# Minibinder design review: Buchnera aphidicola TsaB

The target was TsaB, the tRNA (adenosine(37)-N6)-threonylcarbamoyltransferase complex dimerization subunit type 1, from Buchnera aphidicola.

Target sequence: MKLLTFDTSSHYCSIALKNDNNISYIKKITSNHSDIIFMIKNILSKNYLLLSDINYVACSTGPGSFTGIRIAINIAQGFFVGLKIPIIGISTLKILAEHVRNKTNHKNFVVIIQANKKNIYWGKYIFYKKKWYLKNKELYISNKIALKKIIKLNKKWKIIGMLNNFCLYTNIKNTKDFNLYRSSALDIIPLAIQLIKNNTNNLSFKNISPNYLNTNII

Starting minibinder: GSSKPSFLSGLSQKEKIQFYREYINQSDNLYSPLNFIVQSGDKDSEVSKEFFRAILKKAKKDPEIQKKIKEVILKMGKDNPEVLEVLKE

Predicted structure:
Amino acid sequence: MKLLTFDTSSHYCSIALKNDNNISYIKKITSNHSDIIFMIKNILSKNYLLLSDINYVACSTGPGSFTGIRIAINIAQGFFVGLKIPIIGISTLKILAEHVRNKTNHKNFVVIIQANKKNIYWGKYIFYKKKWYLKNKELYISNKIALKKIIKLNKKWKIIGMLNNFCLYTNIKNTKDFNLYRSSALDIIPLAIQLIKNNTNNLSFKNISPNYLNTNII
Amino acid sequence: GSSKPSFLSGLSQKEKIQFYREYINQSDNLYSPLNFIVQSGDKDSEVSKEFFRAILKKAKKDPEIQKKIKEVILKMGKDNPEVLEVLKE
């Protein structure tokens, strides 16, 4: 199976390619999210693959960079419209939970991503029997409401993502591990594979939409 | 860059203290909340004092991080002398 994934939800842009049993990965810190197009061409060329050789495409649908999310979705839609390649959208909150789960043994996550100065995105994810479950729905709530919810959590919940802009789960003396709090295209691979395997009766990998949890903005 | 944490925006002094207590309580790595308060730029001495009291209490069995926490207290005390009161405790 040849699966192409990309994450443009922040200035930390990345792509990954599962080429059967091999995984290739490219990352770039950039404010120009269109760079992802050249990164895709590069990773395919290095693997001796054409666009038409790709079986599935998966990307982050947000929340995150407004421009970055739109570019990723447009590229993914191009694969479906132009080549009939199935496309899969995955929430940034779920991707971050997978990132931390892979680096730890925690299984119950409250994922928080700062949306603006006063509001956050919130998601509760449970990893159980090798599958992710979203408890209720993803929310867009104020910092104050988030704090009230945090205080009421029992200790099984691991709160993650509040420092994703700082990448600061590392030792203060030498803070070089910025990957612990960032989602990446590598984290999308196992999430997409799970959806592909479980979707034999409800496959509609034809259209994806931005995850704009704030429906009342502007 | 300017990577100040935004979660504190709009929180009262009491709410900030409550946030820091929860952050410390849930952290497996105390360097994380310590770096957070350093980068927050919050000059409220009561918030800082309550943070350092809580983190020192949790760091009781780790001399290496205790030393680092005390170094941070001394550095912040240059601009905010009230924070130094925590060292007397």

All structures and binding effects described here were computed, not measured.

## Helices 1 and 2 and the N-terminal loop

The first candidate, F36Y with E64D, was predicted to leave binding about the same, and neither substitution was kept. Binder F36, on helix 2, had rested against target L163. The more polar tyrosine made no lasting contact, but binder F19 picked up L163, which may have compensated. Position 64, on helix 4, had no stable partner with either acid.

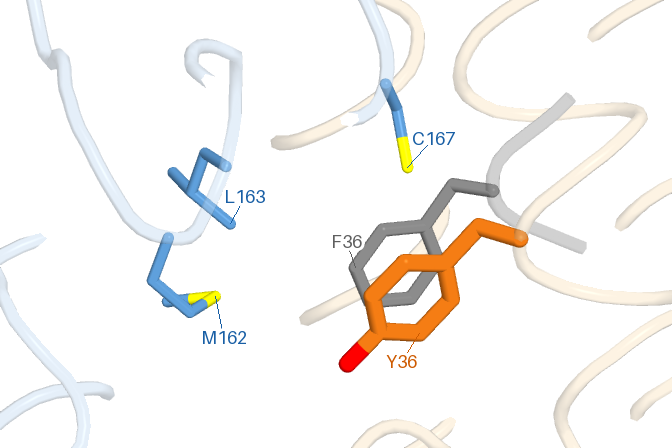
F36Y near target M162, L163 and C167, with the old side chain gray, the new one orange and target residues blue. These views use one predicted model apiece and draw its polar contacts as dashes; only those that persist from model to model count as bonds in the text.

Given S32D and F36I, predicted binding dropped steeply. On helix 2, binder S32 had grazed target L163 and L168, while F36 lay against L163. The candidate could not be placed reliably, so its contacts were unknown. A carboxylate beside leucines was a plausible liability, though its effect could not be separated from the loss of the aromatic ring.

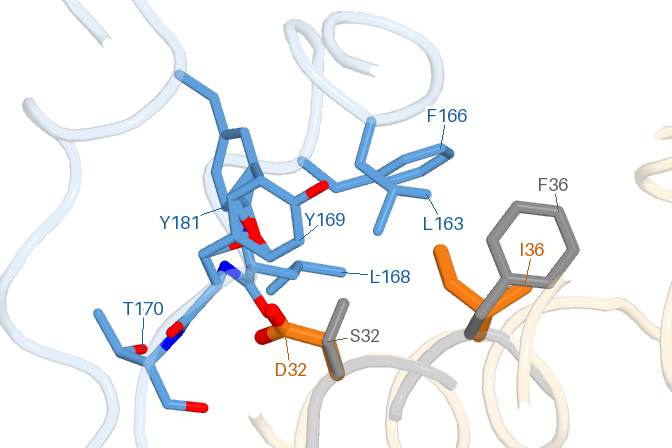
F36I and S32D overlaid on the earlier pose, with target L163, F166, L168 and Y169.

The combination of E15W, N35V and Q39V was strongly detrimental to modelled binding. Binder E15, on helix 1, had lain against target K144 and L147; on helix 2, N35 met target I172 and Q39 skimmed F166 and L168. Although most of these partners were nonpolar, the more hydrophobic replacements gave no dependable pose. Removing the acid beside K144 may have contributed.

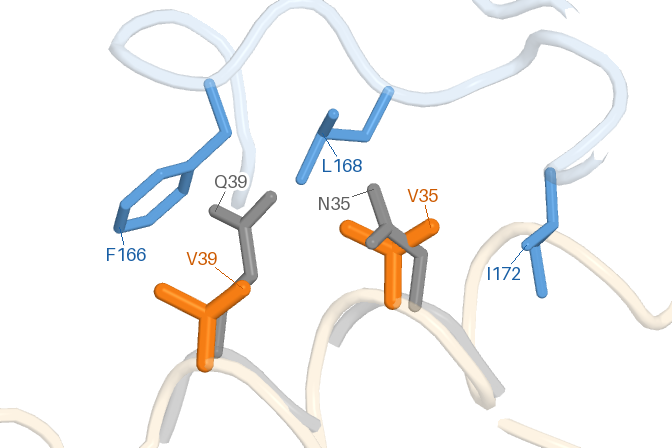
N35V and Q39V overlaid on the earlier pose, with target F166, L168 and I172.

With F7Y and Q26E, the binder was predicted to fall far short of the running best. Binder F7, in the N-terminal loop, had nestled among target I120, N143, A146 and L147, while Q26 on helix 1 contacted target K158 and I159. No trustworthy complex emerged. A hydroxyl may have suited the largely nonpolar site around F7 poorly, but the new charge at 26 could also have mattered.

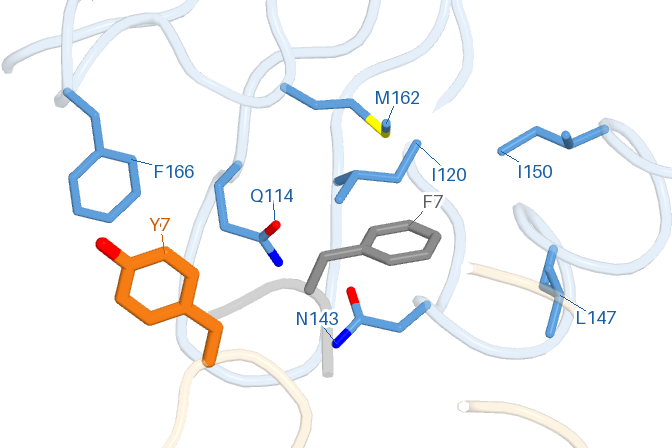
F7Y overlaid on the earlier pose, with target Q114, I120, N143 and L147.

G10W and N35Y, placed in the running best, shifted computed binding very unfavorably. Binder G10, in the loop, had only brushed target K144, and N35 had leaned on target I172. The new pose was uncertain. Replacing glycine could have restricted the loop, and either large ring could have crowded the interface.

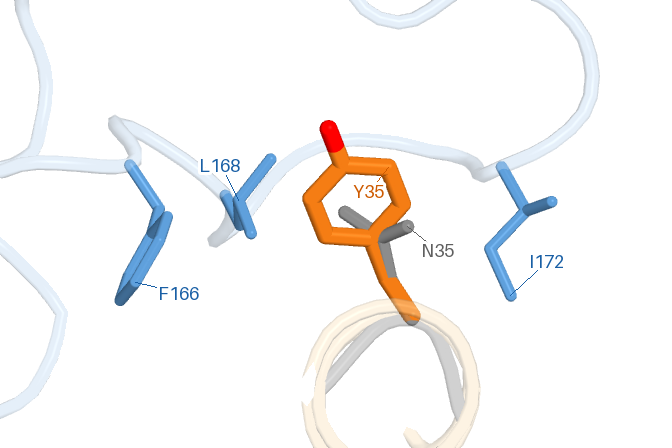
N35Y overlaid on the earlier pose, with target F166, L168 and I172.

## Helix 1 and neighboring contacts

Versus the running best, the candidate with E22H and Q26M was predicted to bind better, and both substitutions were carried forward. Binder H22 kept the glutamate's contacts with target I150 and I151 and added a hydrogen bond to the I150 backbone, which histidine can donate and a carboxylate cannot. As the pose shifted, binder position 26 traded target K158 and I159 for packing against N154 and K155. Binder F7 also reached target I150, while P5 and S6 gave up some packing. Neither substitution was tested alone.

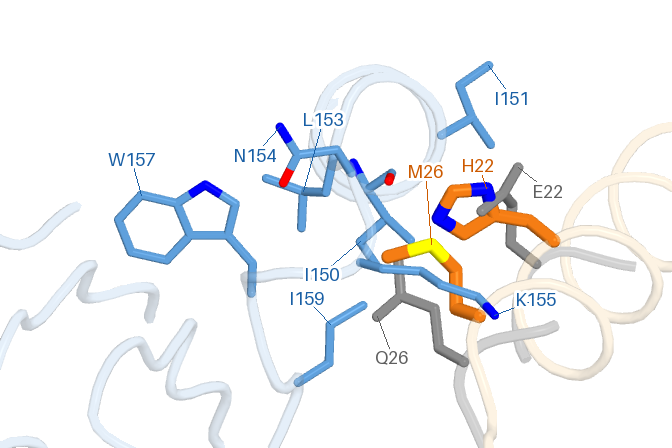
Q26M and E22H with target I150, I151, N154, K155 and I159.

E15K with Q18D would probably compromise binding severely, according to the calculation. In the running best, binder E15 formed a salt bridge with target K144, and Q18 lay against target I151. No reliable pose was found. The likely difficulties were a lysine facing another lysine and a short, charged aspartate beside an isoleucine.

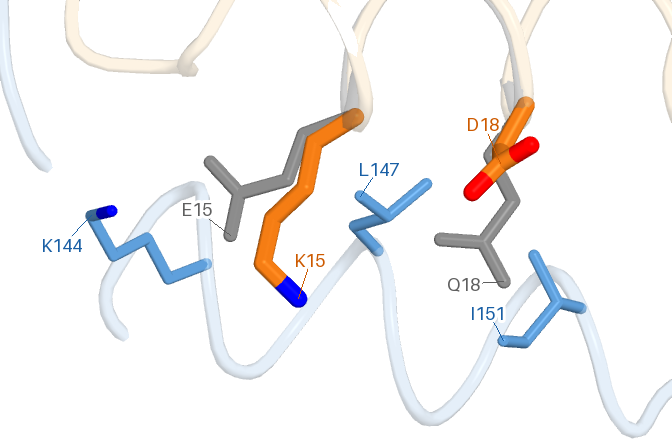
E15K and Q18D overlaid on the earlier pose, with target K144, L147 and I151.

Given F7E and S32V, expected binding fell sharply. Binder F7 had been surrounded by target N143, A146, L147, I150 and L163, and S32 had hydrogen-bonded to the backbone of target Y169. The candidate had no convincing placement. Glutamate would put charge into a hydrophobic site, and valine could not supply the serine's hydroxyl, so either might have hurt.

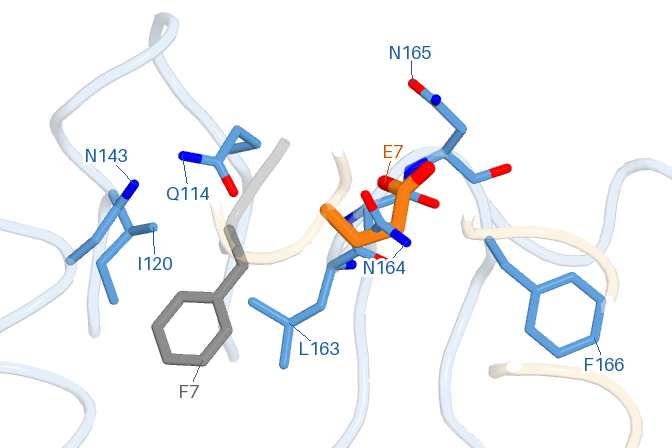
F7E overlaid on the earlier pose, with target Q114, I120, N143 and L163.

## The end of helix 1 and the start of helix 2

Together, N25P, Y31R and K58R were detrimental to predicted binding. Binder N25 had lightly touched target K155, and K58 on helix 3 had sat near that same positive charge; neither replacement held a contact. R31 just reached target I172, where tyrosine had lacked a stable partner. Binder M26 lost target N154 and K155, which perhaps outweighed the new contacts of D28 with target H106 and T170.

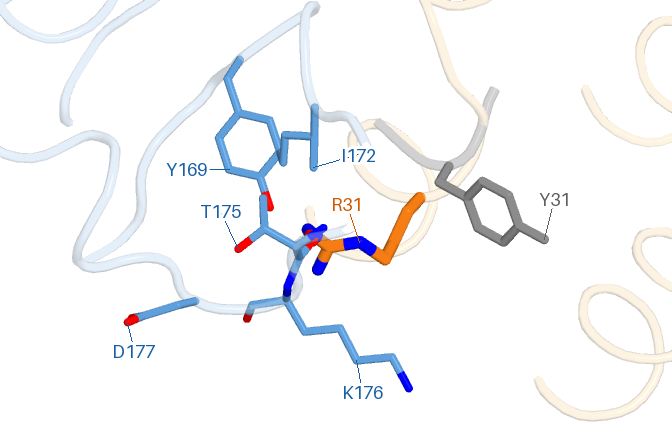
Y31R with target Y169, I172, T175, K176 and D177.

Carrying N25P, S32A and F36N, the binder outperformed the running best in the prediction, and all three were kept. In a shifted pose, binder P25 grazed target K158 instead of K155. A32 gave up the hydrogen bond to target Y169 and settled against N164, while N36 retained target L163 but not F166 or L168. Binder F7 and F19 both gained target M162, although H22 lost I150. Smaller side chains on helix 2 may have let the binder reseat its other aromatic rings.

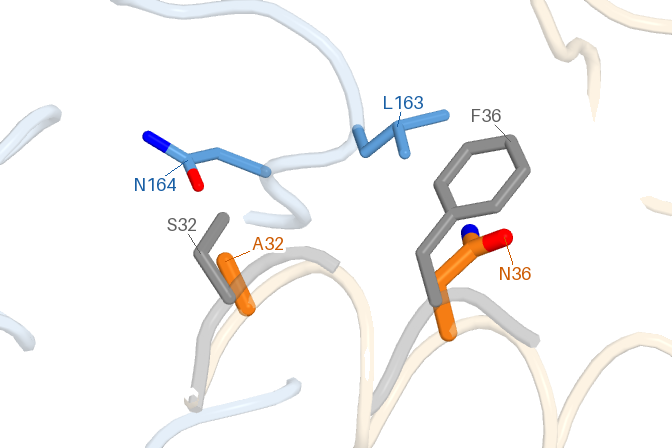
S32A and F36N with target L163 and N164, the old binder overlaid on the new pose.

Introducing Y31R, K61D and K68A into this running best moved modelled binding far in the unfavorable direction. Binder Y31 now rested on target D177, whereas the arginine only skirted N174, T175 and L180. Loop position 61 stayed without a steady partner, and A68 on helix 4 brushed target I172. Binder Y23 lost its hydrogen bond to the target M162 backbone and A32 left N164, suggesting a looser fit.

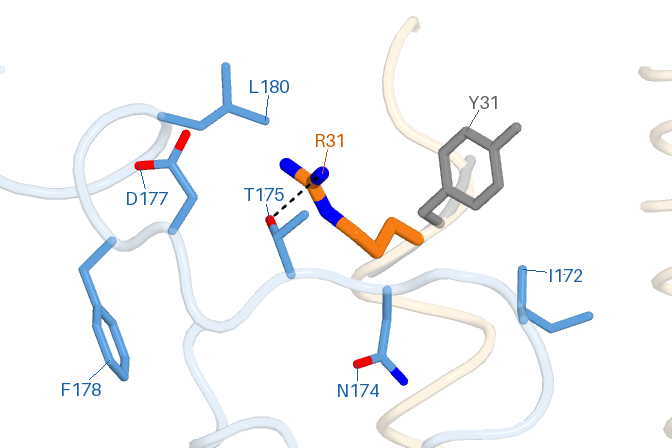
Y31R with target I172, N174, T175, D177 and L180.

Compared with the running best, Y31R with N35G was expected to bind better, and the pair was carried forward. Here binder R31 exchanged the tyrosine's contact with target D177 for hydrogen bonds to N174 and the L168 backbone, plus packing against F178. G35 lightly touched target F166 and L168, where asparagine had grazed N171. Binder K4 and S6 gained target F166, and K4 bonded to the N165 backbone, though S6 released N143 and A32 left N164. Since Y31R had also appeared in poorer candidates, its value seemed to depend on context; glycine may have made room for the arginine to reach its partners.

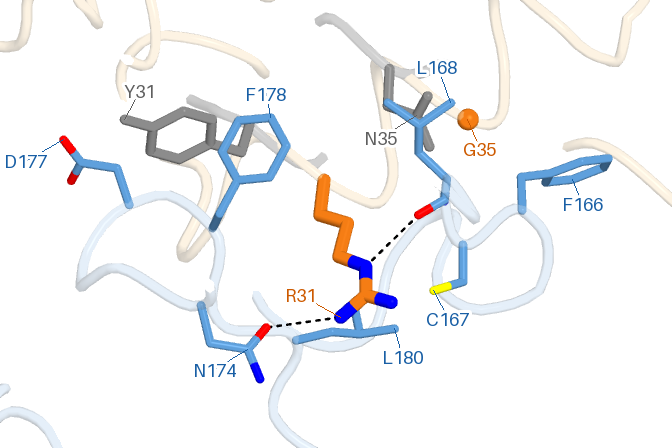
Y31R and N35G with target F166, L168, N174, D177 and F178.

## The N-terminal loop and helix 2 around target F166

If S6A and S12T were made, the prediction indicated, binding would be badly compromised. Binder S6 had lain against target F166, but alanine moved to Q114 and made a backbone hydrogen bond to N143. Position 12 had no lasting contact either way. Binder K4 lost target N165 and F166, and P5 lost N116. This loop rearrangement apparently cost more than a restored salt bridge between binder E15 and target K144 returned.

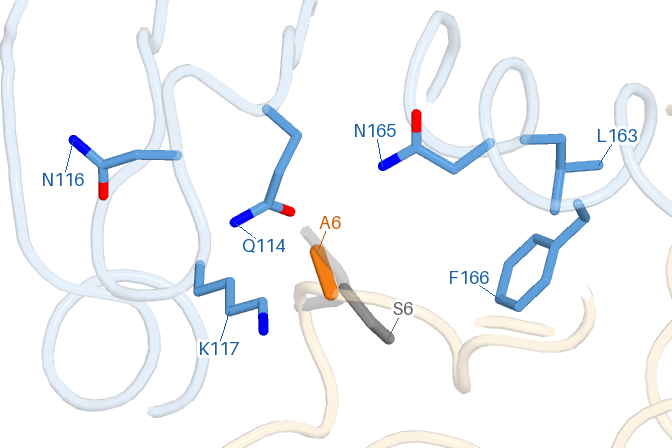
S6A with target Q114, N116, N165 and F166.

With P5N and D79E, computed binding dropped a long way. Binder P5 had fitted against target Q114 and N116, which asparagine scarcely reached, and position 79 on helix 4 remained unengaged. The pose shifted, and binder K4 and S6 came off target F166, despite gains at target D177 and Y181. Proline's rigidity may have helped hold the loop in place.

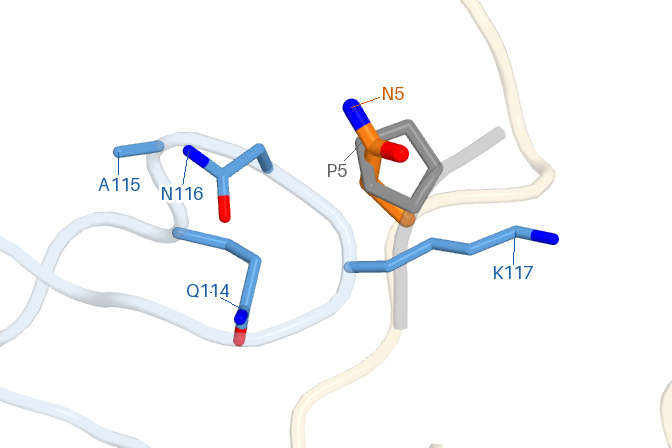
P5N with target Q114, A115, N116 and K117.

For predicted binding, K4L with R21E and K61D was highly detrimental. Binder L4 found target M162 but gave up the lysine's packing on F166 and its hydrogen bond to the N165 backbone, which a leucine side chain cannot make. In the altered pose, binder S6 also left target F166 and F19 left L163. Positions 21 and 61 had no steady contacts before or after, so contacts could not explain any part their charge reversals played.

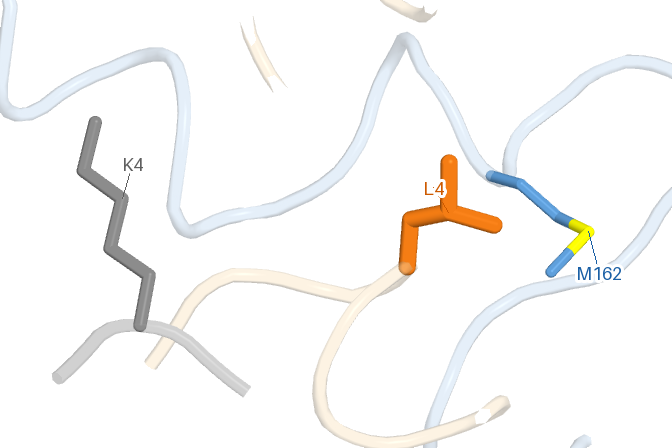
K4L with target M162, the old binder overlaid on the new pose.

Assessed with G1L, Q18M and A32L, the binder was predicted to underperform the running best by a wide margin. Position 1 stayed free, and M18 kept the glutamine's contact with target I151. Binder position 32 moved from target L163 to L168, forming backbone hydrogen bonds with C167 and L168. The pose changed, however, and binder K4 and S6 lost their hold around target F166. The bulkier leucine may have repositioned helix 2 at the loop's expense.

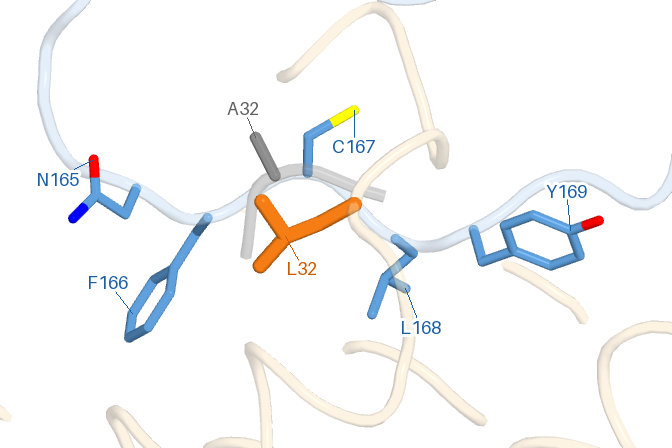
A32L with target F166, C167 and L168, the old binder overlaid on the new pose.

S6I, E15W and N36V, added to the running best, pushed expected binding steeply downward. Binder S6 and N36 had shared target F166, with N36 also on L163, and E15 had met target L147. No credible pose remained to explain the result. Branched side chains might have fitted poorly around F166, while E15W had also featured in an earlier candidate that could not be placed.

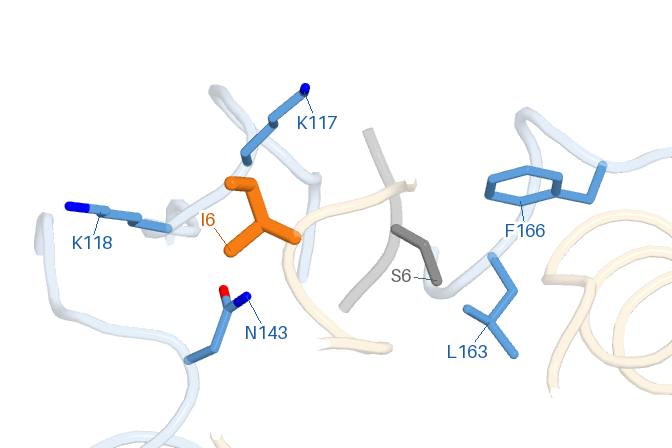
S6I overlaid on the earlier pose, with target K117, N143, L163 and F166.

Against the running best, the candidate with S6W, A32I and G35F was modelled to bind far worse. Each new side chain found hydrophobic partners: W6 moved from target F166 to M162, I32 added target F166 and Y181 to L163, and F35 met target F166, T170 and I172 where glycine had hardly made contact. Yet the pose shifted, and binder K4 lost its bond to target N165, P5 left N116, and F7 no longer packed against N143. The added bulk seemed to unseat the loop, even with new contacts from binder S9, L11 and E15.

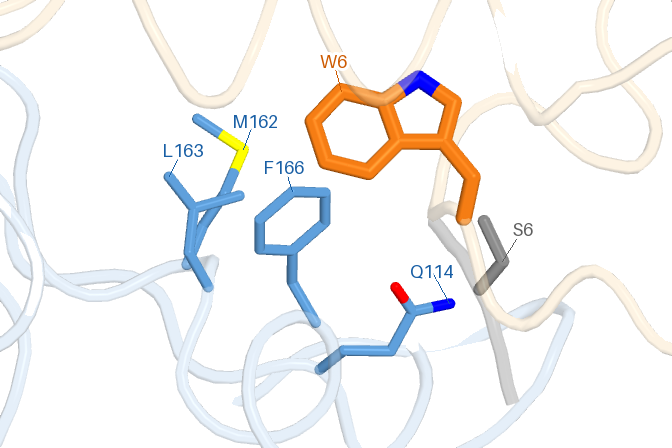
S6W with target Q114, M162, L163 and F166.

## The whole interface

The best design overall came from the Y31R and N35G candidate and carried E22H, N25P, Q26M, Y31R, S32A, N35G and F36N. It was predicted to bind far better than the start, with a confidently modelled interface.

Final sequence: GSSKPSFLSGLSQKEKIQFYRHYIPMSDNLRAPLGNIVQSGDKDSEVSKEFFRAILKKAKKDPEIQKKIKEVILKMGKDNPEVLEVLKE

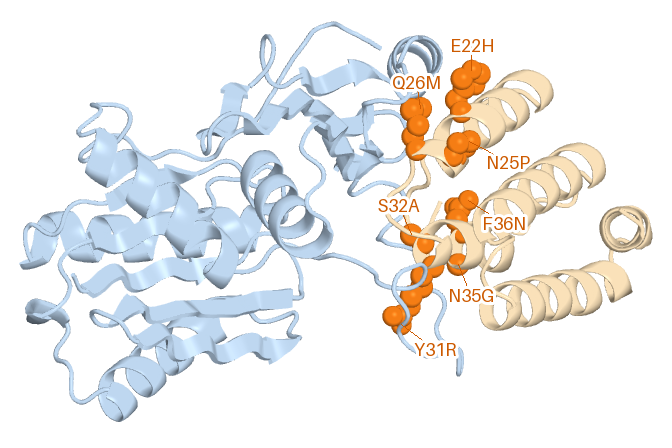
The final complex, with the target pale blue, the binder pale orange and side chains that differ from the start as orange spheres.

The predictions favored an aromatic center, with binder F7, F19 and Y23 covering the target's hydrophobic surface around L147, I150, M162 and L163. Along helix 1, they favored retaining E15 by target K144 and L147 and Q18 by I151, alongside histidine at 22 and methionine at 26, which finally lay against target L153 and I159.

On helix 2, they favored a long hydrogen-bond donor, R31, reaching target L168, N174 and F178, accompanied by small side chains at 32 and 35 and asparagine at 36. In the loop, they favored K4, P5 and S6 against target Q114, N116, N165 and F166. Once the hydrogen bond from binder K4 to target N165 had appeared, every later candidate that could be placed lost it and fared far worse.

The predictions disfavored candidates with a hydroxyl or charge at binder position 7, lysine or tryptophan at 15, larger hydrophobic residues at 32 or 35, an acid at 18 or 32, or substitutions at 4 to 6. Because substitutions always came in groups, these preferences remained inferences. Overall, the predictions favored a compact helix 2 and a seated loop over additional hydrophobic bulk.